# Mutating an antibody Fv against a Legionella DUF1311 protein

The target was a DUF1311 domain-containing protein from Legionella.

Target sequence: MINMKLKATLIACLSVLTLSSYANSSENKEVILQQCHDLASTVASLVSSQAKKTCAEKLVIASLHIDTAADWIVEDVHSAAKQELDNAIYSLQYAELNSCNRYIQISHSKLEAQRIKSLL

Starting Fv, heavy (H:) and light (L:) chains, each numbered sequentially: VH: DVQLQESGPGLVKPSQSLSLTCSVTGYGISKGFKWNWIRQFPGNKLEWMGYINSLGIALYNPSLKNRVSITRDTSKNQFFLKLNSVTAEDTARYYCTRSRGYIFYWGQGTLVTVSA VL: DIVMTQSQKFMSTSVGDRVSITCKASQNIYSTLAWYQQKPGQSPKLLIYSASNRYTGVPDRFTGSGSGTDFTLTINNMKSEDLADYFCQQLFNGHITFGAGTKLELK

Predicted starting complex, target first:
């Protein structure tokens, strides 16, 4: 009687730990993906406010790289995702340094891309 | 299940524009993924022409020298190819595809012949 | 842009052979390379992703190797169903670029 209850308790504990670990991993990936998609959308929304053609072009490029990084995160190819985020960060830094409109939001987007990269 | 079906004229005269439609069922084109046009020439060479992503931003193969345009209509769940100033070298089987990373779903493809 | 070169258009082989198909990128693409198989009347099917990882359901006789600019698809113990076109593809720069393909034929 006691031995069966102890075994059931140990199995339940292992099952809870396994499910919790799996759920956290899956939940983290979905959260990171949502953050990437939101960031790509935010950067894309800044394009229409640009007066300089080079600013608009860099923001389009940055948004495309962030969207592609999400693809790599889905596929669990983190090295490729990090490379895409680096390319986005480079383009956002150019826009940040070249007097593009909405530069505060551009700077925040660069920092957010860096933060997402650090989670990979 | 996602399905992609190409439609459009099978014969186009030189110097005209080629226009194709991809009709998508089973997934919303604004919800995710990249929506590509890829063509396969006689002799089986594949060429990616471009995509439109779920945000409506297009990216093109620079070798097509601004002849290509990809647009969409989210209310019909369709995306479109326009290729200007065609020549016989544009004769190919044209596919629409959905992609994410290395994973592609292919349409059936439609043969387009460019001939006088 | 990035050019992907498959130097051999055709390769003659026999059942049971070890076959190596090469692909060269015009610049460093790290490991962002895939290999596809295409049989007549079919769309391309993924074999290898990230240069060396077999896709689900791909037999272990298919192996990918290389990084940077030089990549190889190897088929060990070639079977008749492996007669097909083989394409490499890069995704490094956000563009999708295919090699011209290598057709595997019987001797």
């Amino acid at each position: 009687m006691i031995n069966m209850k102890l075994k059931a308790t140990l199995i339940a504990c292992l099952s809870v730990l396994t499910l919790s670990s799996y759920a956290n991993s899956s939940e983290n990936k979905e959260v990171i993906l949502q953050q990437c998609h939101d960031l790509a959308s935010t950067v894309a929304s800044l394009v229409s406010s640009q007066a300089k053609k080079t600013c608009a072009e860099k923001l389009v490029i940055a948004s495309l790289h962030i969207d592609t990084a999400a693809d790599w995160i889905v596929e669990d190819v983190h090295s490729a995702a990090k490379q895409e985020l680096d390319n986005a960060i480079y383009s956002l830094q150019y826009a940040e340094l070249n007097s593009c409109n909405r530069y505060i939001q551009i700077s925040h987007s660069k920092l957010e891309a860096q933060r997402i990269k650090s989670l990979l | 299940d996602v399905q992609l079906q190409e439609s459009g004229p099978g014969l186009v005269k030189p110097s005209q524009s080629l226009s194709l439609t991809c009709s998508v069922t089973g997934y919303g084109i604004s919800k995710g993924f990249k929506w590509n046009w890829i063509r396969q020439f006689p002799g089986n060479k594949l060429e990616w022409m471009g995509y439109i992503n779920s945000l409506g931003i297009a990216l093109y193969n620079p070798s097509l020298k601004n002849r290509v345009s990809i647009t969409r209509d989210t209310s019909k769940n369709q995306f479109f190819l326009k290729l200007n100033s065609v020549t016989a070298e544009d004769t190919a089987r044209y596919y629409c595809t959905r992609s994410r990373g290395y994973i592609f779903y292919w349409g059936q493809g439609t043969l387009v012949t460019v001939s006088a | 842009d990035i050019v992907m070169t498959q130097s051999q258009k055709f390769m003659s082989t026999s059942v049971g052979d070890r076959v190596s198909i090469t692909c060269k990128a015009s610049q460093n693409i790290y490991s962002t390379l895939a290999w596809y198989q295409q049989k007549p009347g079919q769309s391309p099917k993924l074999l290898i992703y990230s240069a060396s990882n077999r896709y689900t359901g791909v037999p272990d006789r298919f192996t990918g190797s290389g990084s940077g600019t030089d990549f190889t698809l190897t088929i060990n113990n070639m079977k008749s169903e492996d007669l097909a076109d083989y394409f490499c593809q890069q995704l490094f720069n956000g563009h999708i670029t295919f090699g011209a393909g290598t057709k595997l034929e019987l001797k």

Every structure and effect described here came from computational prediction, and none was measured.

## Design 1: H:Y51K

We began in CDR-H2, where H:Y51 only grazed the target's L64 and T68 (target residues carry no prefix). The predicted verdict on H:Y51K was no gain, no loss, so the starting Fv remained the current lead.

The lysine found no steady partner, while H:Y102 picked up a contact with E75. With the tyrosine so lightly engaged, there was probably little to lose.

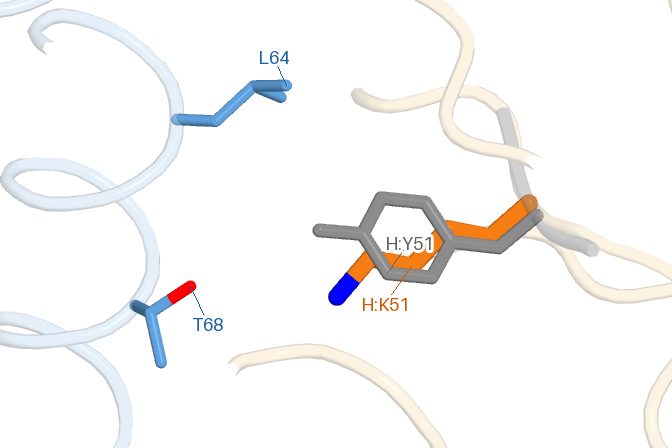
H:Y51K beside L64 and T68, with the old side chain in gray, the new one in orange and target residues in blue. Here and below, any dashes link polar atoms that lie close in one sampled model; a bond that most other predictions lack is treated as absent in the text.

## Design 2: H:N53V and H:R100V

H:N53 in CDR-H2 hydrogen-bonded to D67, and H:R100 in CDR-H3 lay against D71 and V74. With valine at both positions, the variant was predicted to bind less avidly than the current lead.

Its pose was too uncertain to show contacts. Valine cannot replace asparagine's hydrogen bond or match arginine's reach, so either mutation could have been responsible.

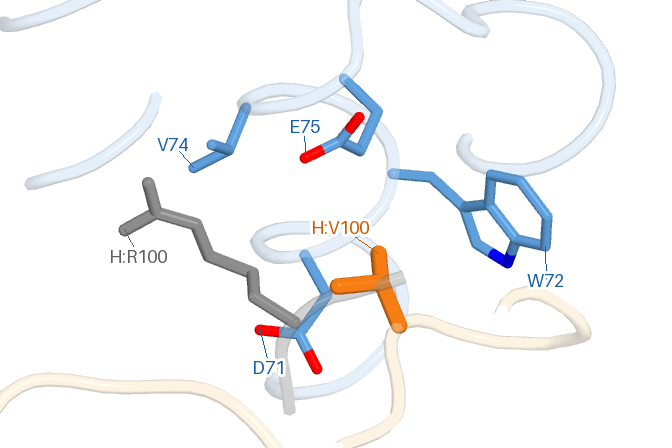
H:R100V with D71, W72, V74 and E75.

## Design 3: H:R100W and L:Y30F

Next, H:R100, over D71 and V74, became tryptophan, and L:Y30, which touched Q83 from CDR-L1, became phenylalanine. With these mutations, the Fv likely ranked far below the current lead as a binder.

Again no reliable pose emerged. A bulky ring may fit poorly beside the acidic D71, but the loss of the tyrosine hydroxyl was not tested separately.

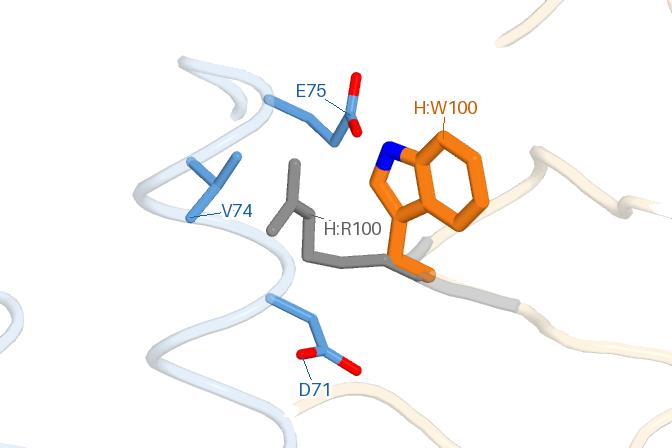
H:R100W near D71, V74 and E75, with the variant laid onto the earlier pose.

## Design 4: L:N93S

L:N93 in CDR-L3 had no steady contact with the target. Once L:N93S was introduced, the predicted interaction strengthened, and this design became the current lead.

The serine had no steady contact either, but H:Y51 now rested against L64. The smaller residue may have let the Fv settle differently, though the local contacts did not explain the gain.

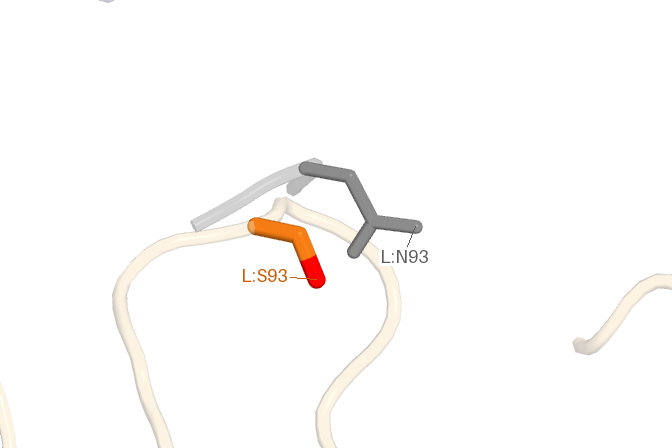
L:N93S, with no target residue close enough to be drawn.

## Design 5: H:Y51L

We returned to H:Y51, now against L64, and tried leucine. The H:Y51L variant was one to drop, predicted to bind far worse.

Leucine made no steady contact, H:N53 lost its hydrogen bond to D67, and H:R100 left V74. Being hydrophobic was apparently not enough: the tyrosine's length may have mattered now that it reached L64.

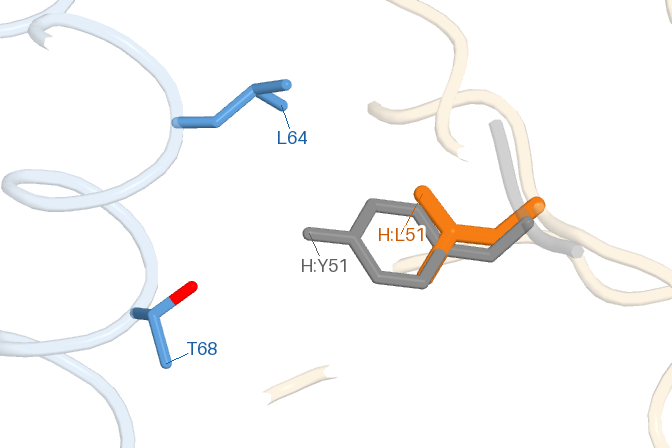
H:Y51L with L64 and T68.

## Design 6: H:K34N and H:G101R

H:K34 in CDR-H1 formed salt bridges with D67 and D71 and a hydrogen bond to T68. H:G101 in CDR-H3 brushed D71, W72 and E75. The variant carrying H:K34N and H:G101R was expected to bind far less avidly than the current lead.

It could not be placed reliably on the target. Asparagine removed the charge between two aspartates, while arginine added bulk where there had been no side chain. Either could have been costly.

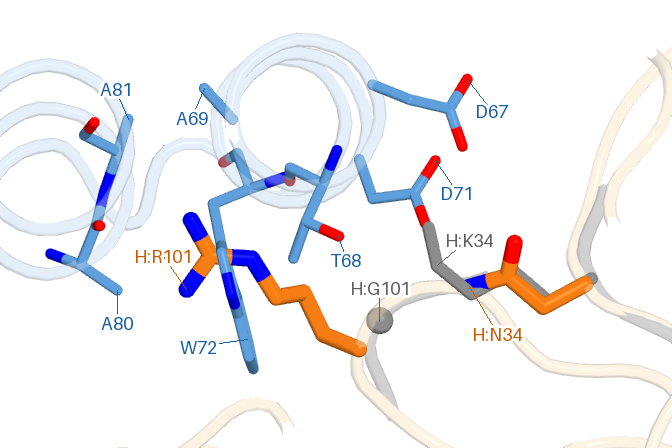
H:K34N and H:G101R, laid onto the earlier pose, near D67, T68, D71 and W72.

## Design 7: H:I57R and L:S50K

H:I57 in CDR-H2 sat against L64, and L:S50 in CDR-L2 skimmed V77. With H:I57R and L:S50K, the Fv likely ranked far below the current lead.

Yet both new residues found partners. The arginine touched V60 and L64, and the lysine touched V77 and hydrogen-bonded to the E75 backbone. Meanwhile, H:N53 lost its bond to D67. Placing charges against hydrophobic side chains may have cost more than the new contacts returned.

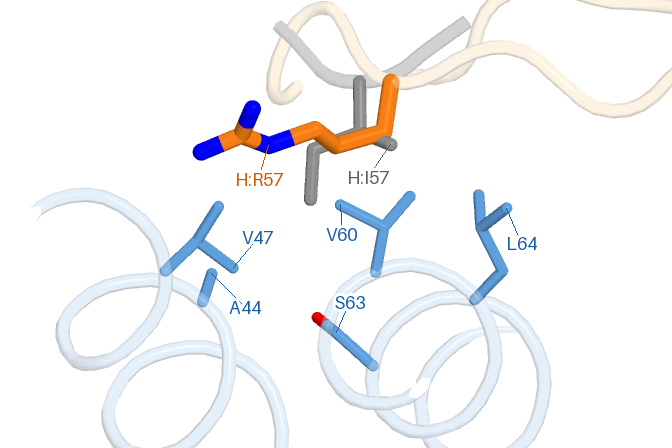
H:I57R among A44, V47, V60, S63 and L64.

## Design 8: H:Y102S

H:Y102 in CDR-H3 leaned on W72. Once serine replaced it, the predicted interaction strengthened greatly, giving us a new current lead.

The serine kept the W72 contact and hydrogen-bonded to E75 through both its side chain and its backbone. Around it, the H:G101 backbone bonded to D71, L:S50 bonded to E75, and L:Y30 met S79. Removing the large ring probably let the loop approach closely enough for these polar groups to pair up.

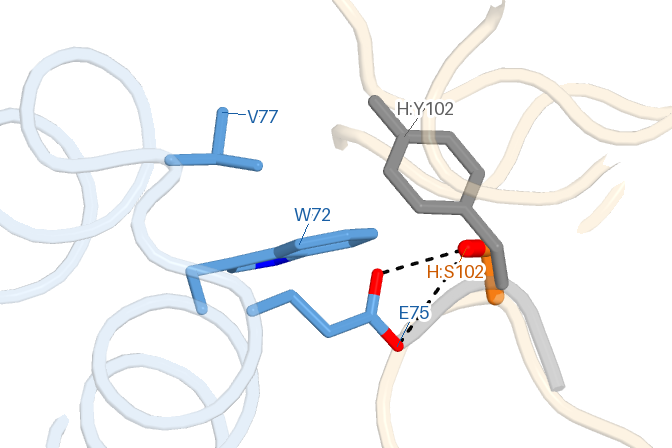
H:Y102S with W72, E75 and V77.

## Design 9: H:L59I and L:F92I

H:L59 in CDR-H2 contacted L64, and L:F92 in CDR-L3 covered A80 and Q83. The variant with isoleucine at both was one to drop, with weaker predicted binding.

H:I59 only grazed L64, and L:I92 only grazed A80 and E84. The hydrogen bonds from H:K34 to T68 and H:N53 to D67 disappeared, as did the contact of H:S102 with W72. Isoleucine branches close to the backbone and may have filled these spaces less well, though we could not divide the blame.

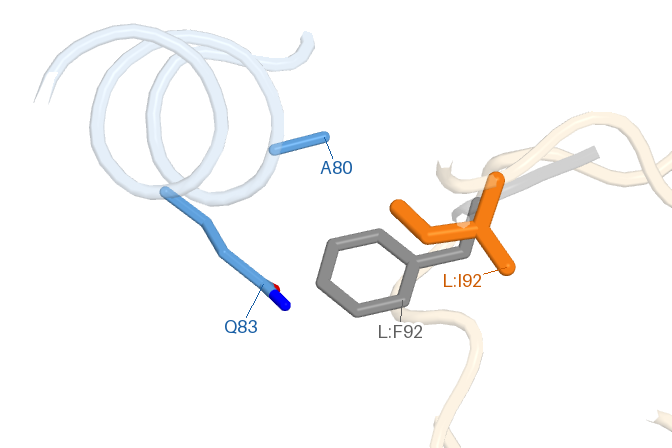
L:F92I with A80 and Q83.

## Design 10: H:Y51I and H:S102T

H:Y51 lay against L64, while H:S102 touched W72 and bonded to E75. The variant with H:Y51I and H:S102T was predicted to bind far less avidly than the current lead.

Threonine kept the serine's contacts, but isoleucine made no steady contact, and H:K34 lost its bond to T68. The resemblance to H:Y51L pointed toward position 51, without clearing the threonine's extra methyl group.

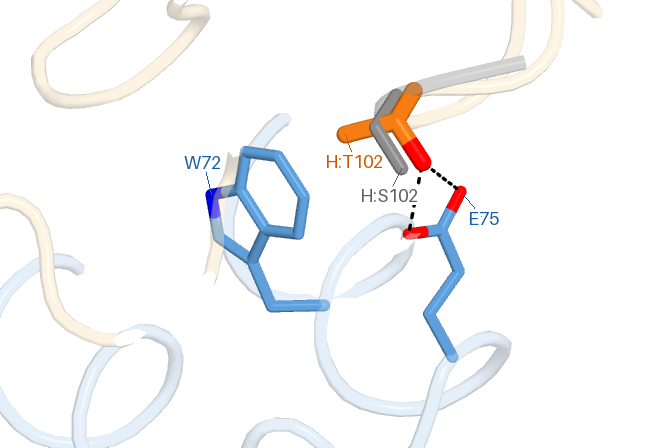
H:S102T with W72 and E75.

## Design 11: L:Y30R and L:S31Q

In CDR-L1, L:Y30 rested on S79 and L:S31 brushed V77. With L:Y30R and L:S31Q, the Fv likely ranked below the current lead as a binder.

Both new side chains met V77, and the pose shifted. H:L55 gained A44, and L:S50 made new backbone-mediated bonds with E75. However, H:K34 lost T68, H:Y51 lost L64 and H:R100 lost D71. The shift seemed to trade central contacts for less useful ones.

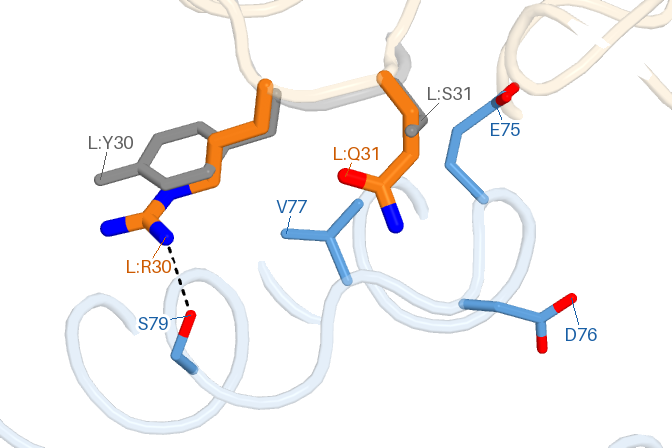
L:Y30R and L:S31Q near E75, D76, V77 and S79, with the old binder laid onto the new pose.

## Design 12: H:I57L and H:R100Q

H:I57 touched L64, and H:R100 lay along D71 and V74. Once H:I57L and H:R100Q were introduced, the predicted interaction strengthened, and both were carried forward in the current lead.

Leucine reached V60 as well as L64, as arginine had in design 7, but without bringing a charge. Glutamine kept the contacts with D71 and V74, suggesting that position 100 did not need a positive charge. Neither mutation was tested alone, so the credit belonged to the pair.

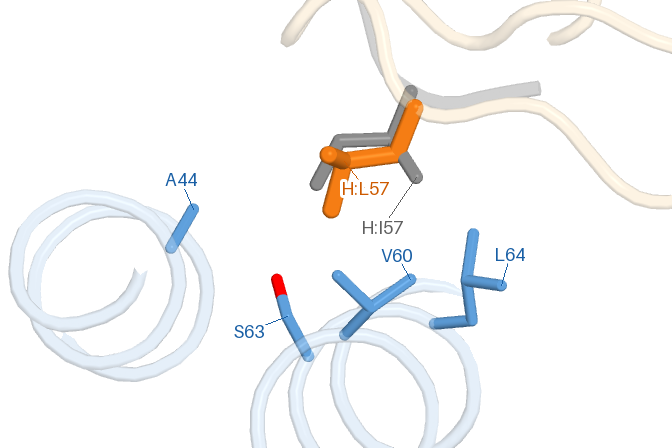
H:I57L among A44, V60, S63 and L64.

## Design 13: H:Y51D

We then replaced H:Y51, still against L64, with aspartate. The H:Y51D variant was another to drop, predicted to bind worse.

Like every earlier replacement here, aspartate made no steady contact. It probably fell short of L64, and its negative charge may have been unwelcome facing an acidic helix.

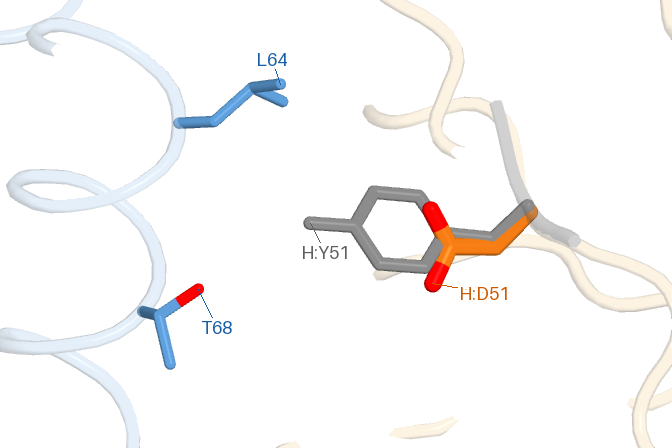
H:Y51D with L64 and T68.

## Design 14: H:L55R

H:L55 in CDR-H2 nestled against A40 and S41. The H:L55R variant was expected to bind about as well as the current lead, which we retained.

Arginine kept the A40 contact, hydrogen-bonded to S41 and the backbone of the target's H37, and formed a salt bridge with D67. But H:N53 lost its own bond to D67. That exchange, plus the cost of stripping water from a charge, may have cancelled the benefit.

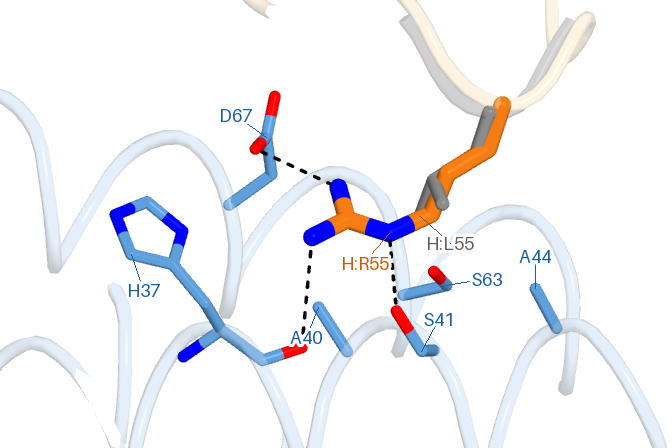
H:L55R with the target's H37, A40, S41, A44, S63 and D67.

## Design 15: H:G101R

H:G101 now hydrogen-bonded to D71 through its backbone. With H:G101R, this time on its own, the Fv likely ranked far below the current lead.

Arginine lay against D71, W72 and E75 without that backbone bond. L:F92 gained W72, but H:S102 lost it, H:K34 lost T68 and H:Y51 lost L64. Even among acidic neighbors, the large side chain apparently disrupted the close fit that glycine allowed, which may also have contributed to design 6.

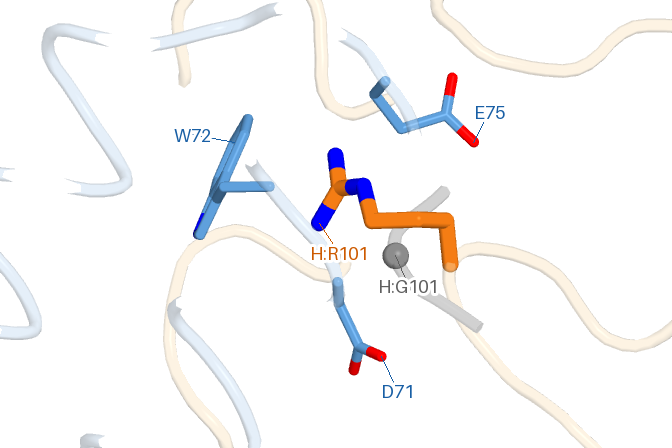
H:G101R with D71, W72 and E75.

## What this target wants from a binder

The best was design 12, carrying L:N93S, H:Y102S, H:I57L and H:R100Q. It was predicted to bind far better than the starting Fv, with a confidently modelled interface.

Final sequence: VH: DVQLQESGPGLVKPSQSLSLTCSVTGYGISKGFKWNWIRQFPGNKLEWMGYINSLGLALYNPSLKNRVSITRDTSKNQFFLKLNSVTAEDTARYYCTRSQGSIFYWGQGTLVTVSA VL: DIVMTQSQKFMSTSVGDRVSITCKASQNIYSTLAWYQQKPGQSPKLLIYSASNRYTGVPDRFTGSGSGTDFTLTINNMKSEDLADYFCQQLFSGHITFGAGTKLELK

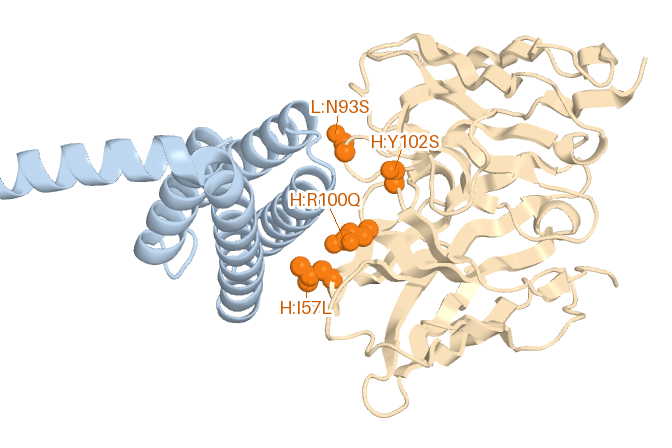
The final complex, with the target in pale blue, the binder in pale orange and the mutated side chains as orange spheres.

The predictions favored precise polar pairing along the target's acidic helix. H:K34 bridged D67 and D71 and bonded to T68, while H:N53 bonded to D67. In CDR-H3 they favored a glycine at H:101, its backbone bonded to D71, and a small hydroxyl side chain at H:102, which shared E75 with L:S50. At H:100, the flexible, polar arginine and glutamine both appeared in leading designs.

On either side, they favored well-fitted hydrophobic and aromatic residues. H:Y51, H:L57 and H:L59 gathered around L64, with H:L57 extending to V60. H:L55 covered A40 and S41, though arginine did about as well there. L:T32 and L:L91 met W72, L:Y30 met S79, and L:F92 met Q83. Serine was preferred to asparagine at L:93, whose backbone bonded to E84 in the final model.

The clearest things to avoid were bulk at H:101 or H:102 and shorter replacements for H:Y51. Valine or tryptophan at H:100, and positive charges at H:57 and L:50, were also suspect, though tested only in pairs. New contacts alone did not improve predicted binding, and the weaker designs often gave up the hydrogen bonds of H:K34 or H:N53.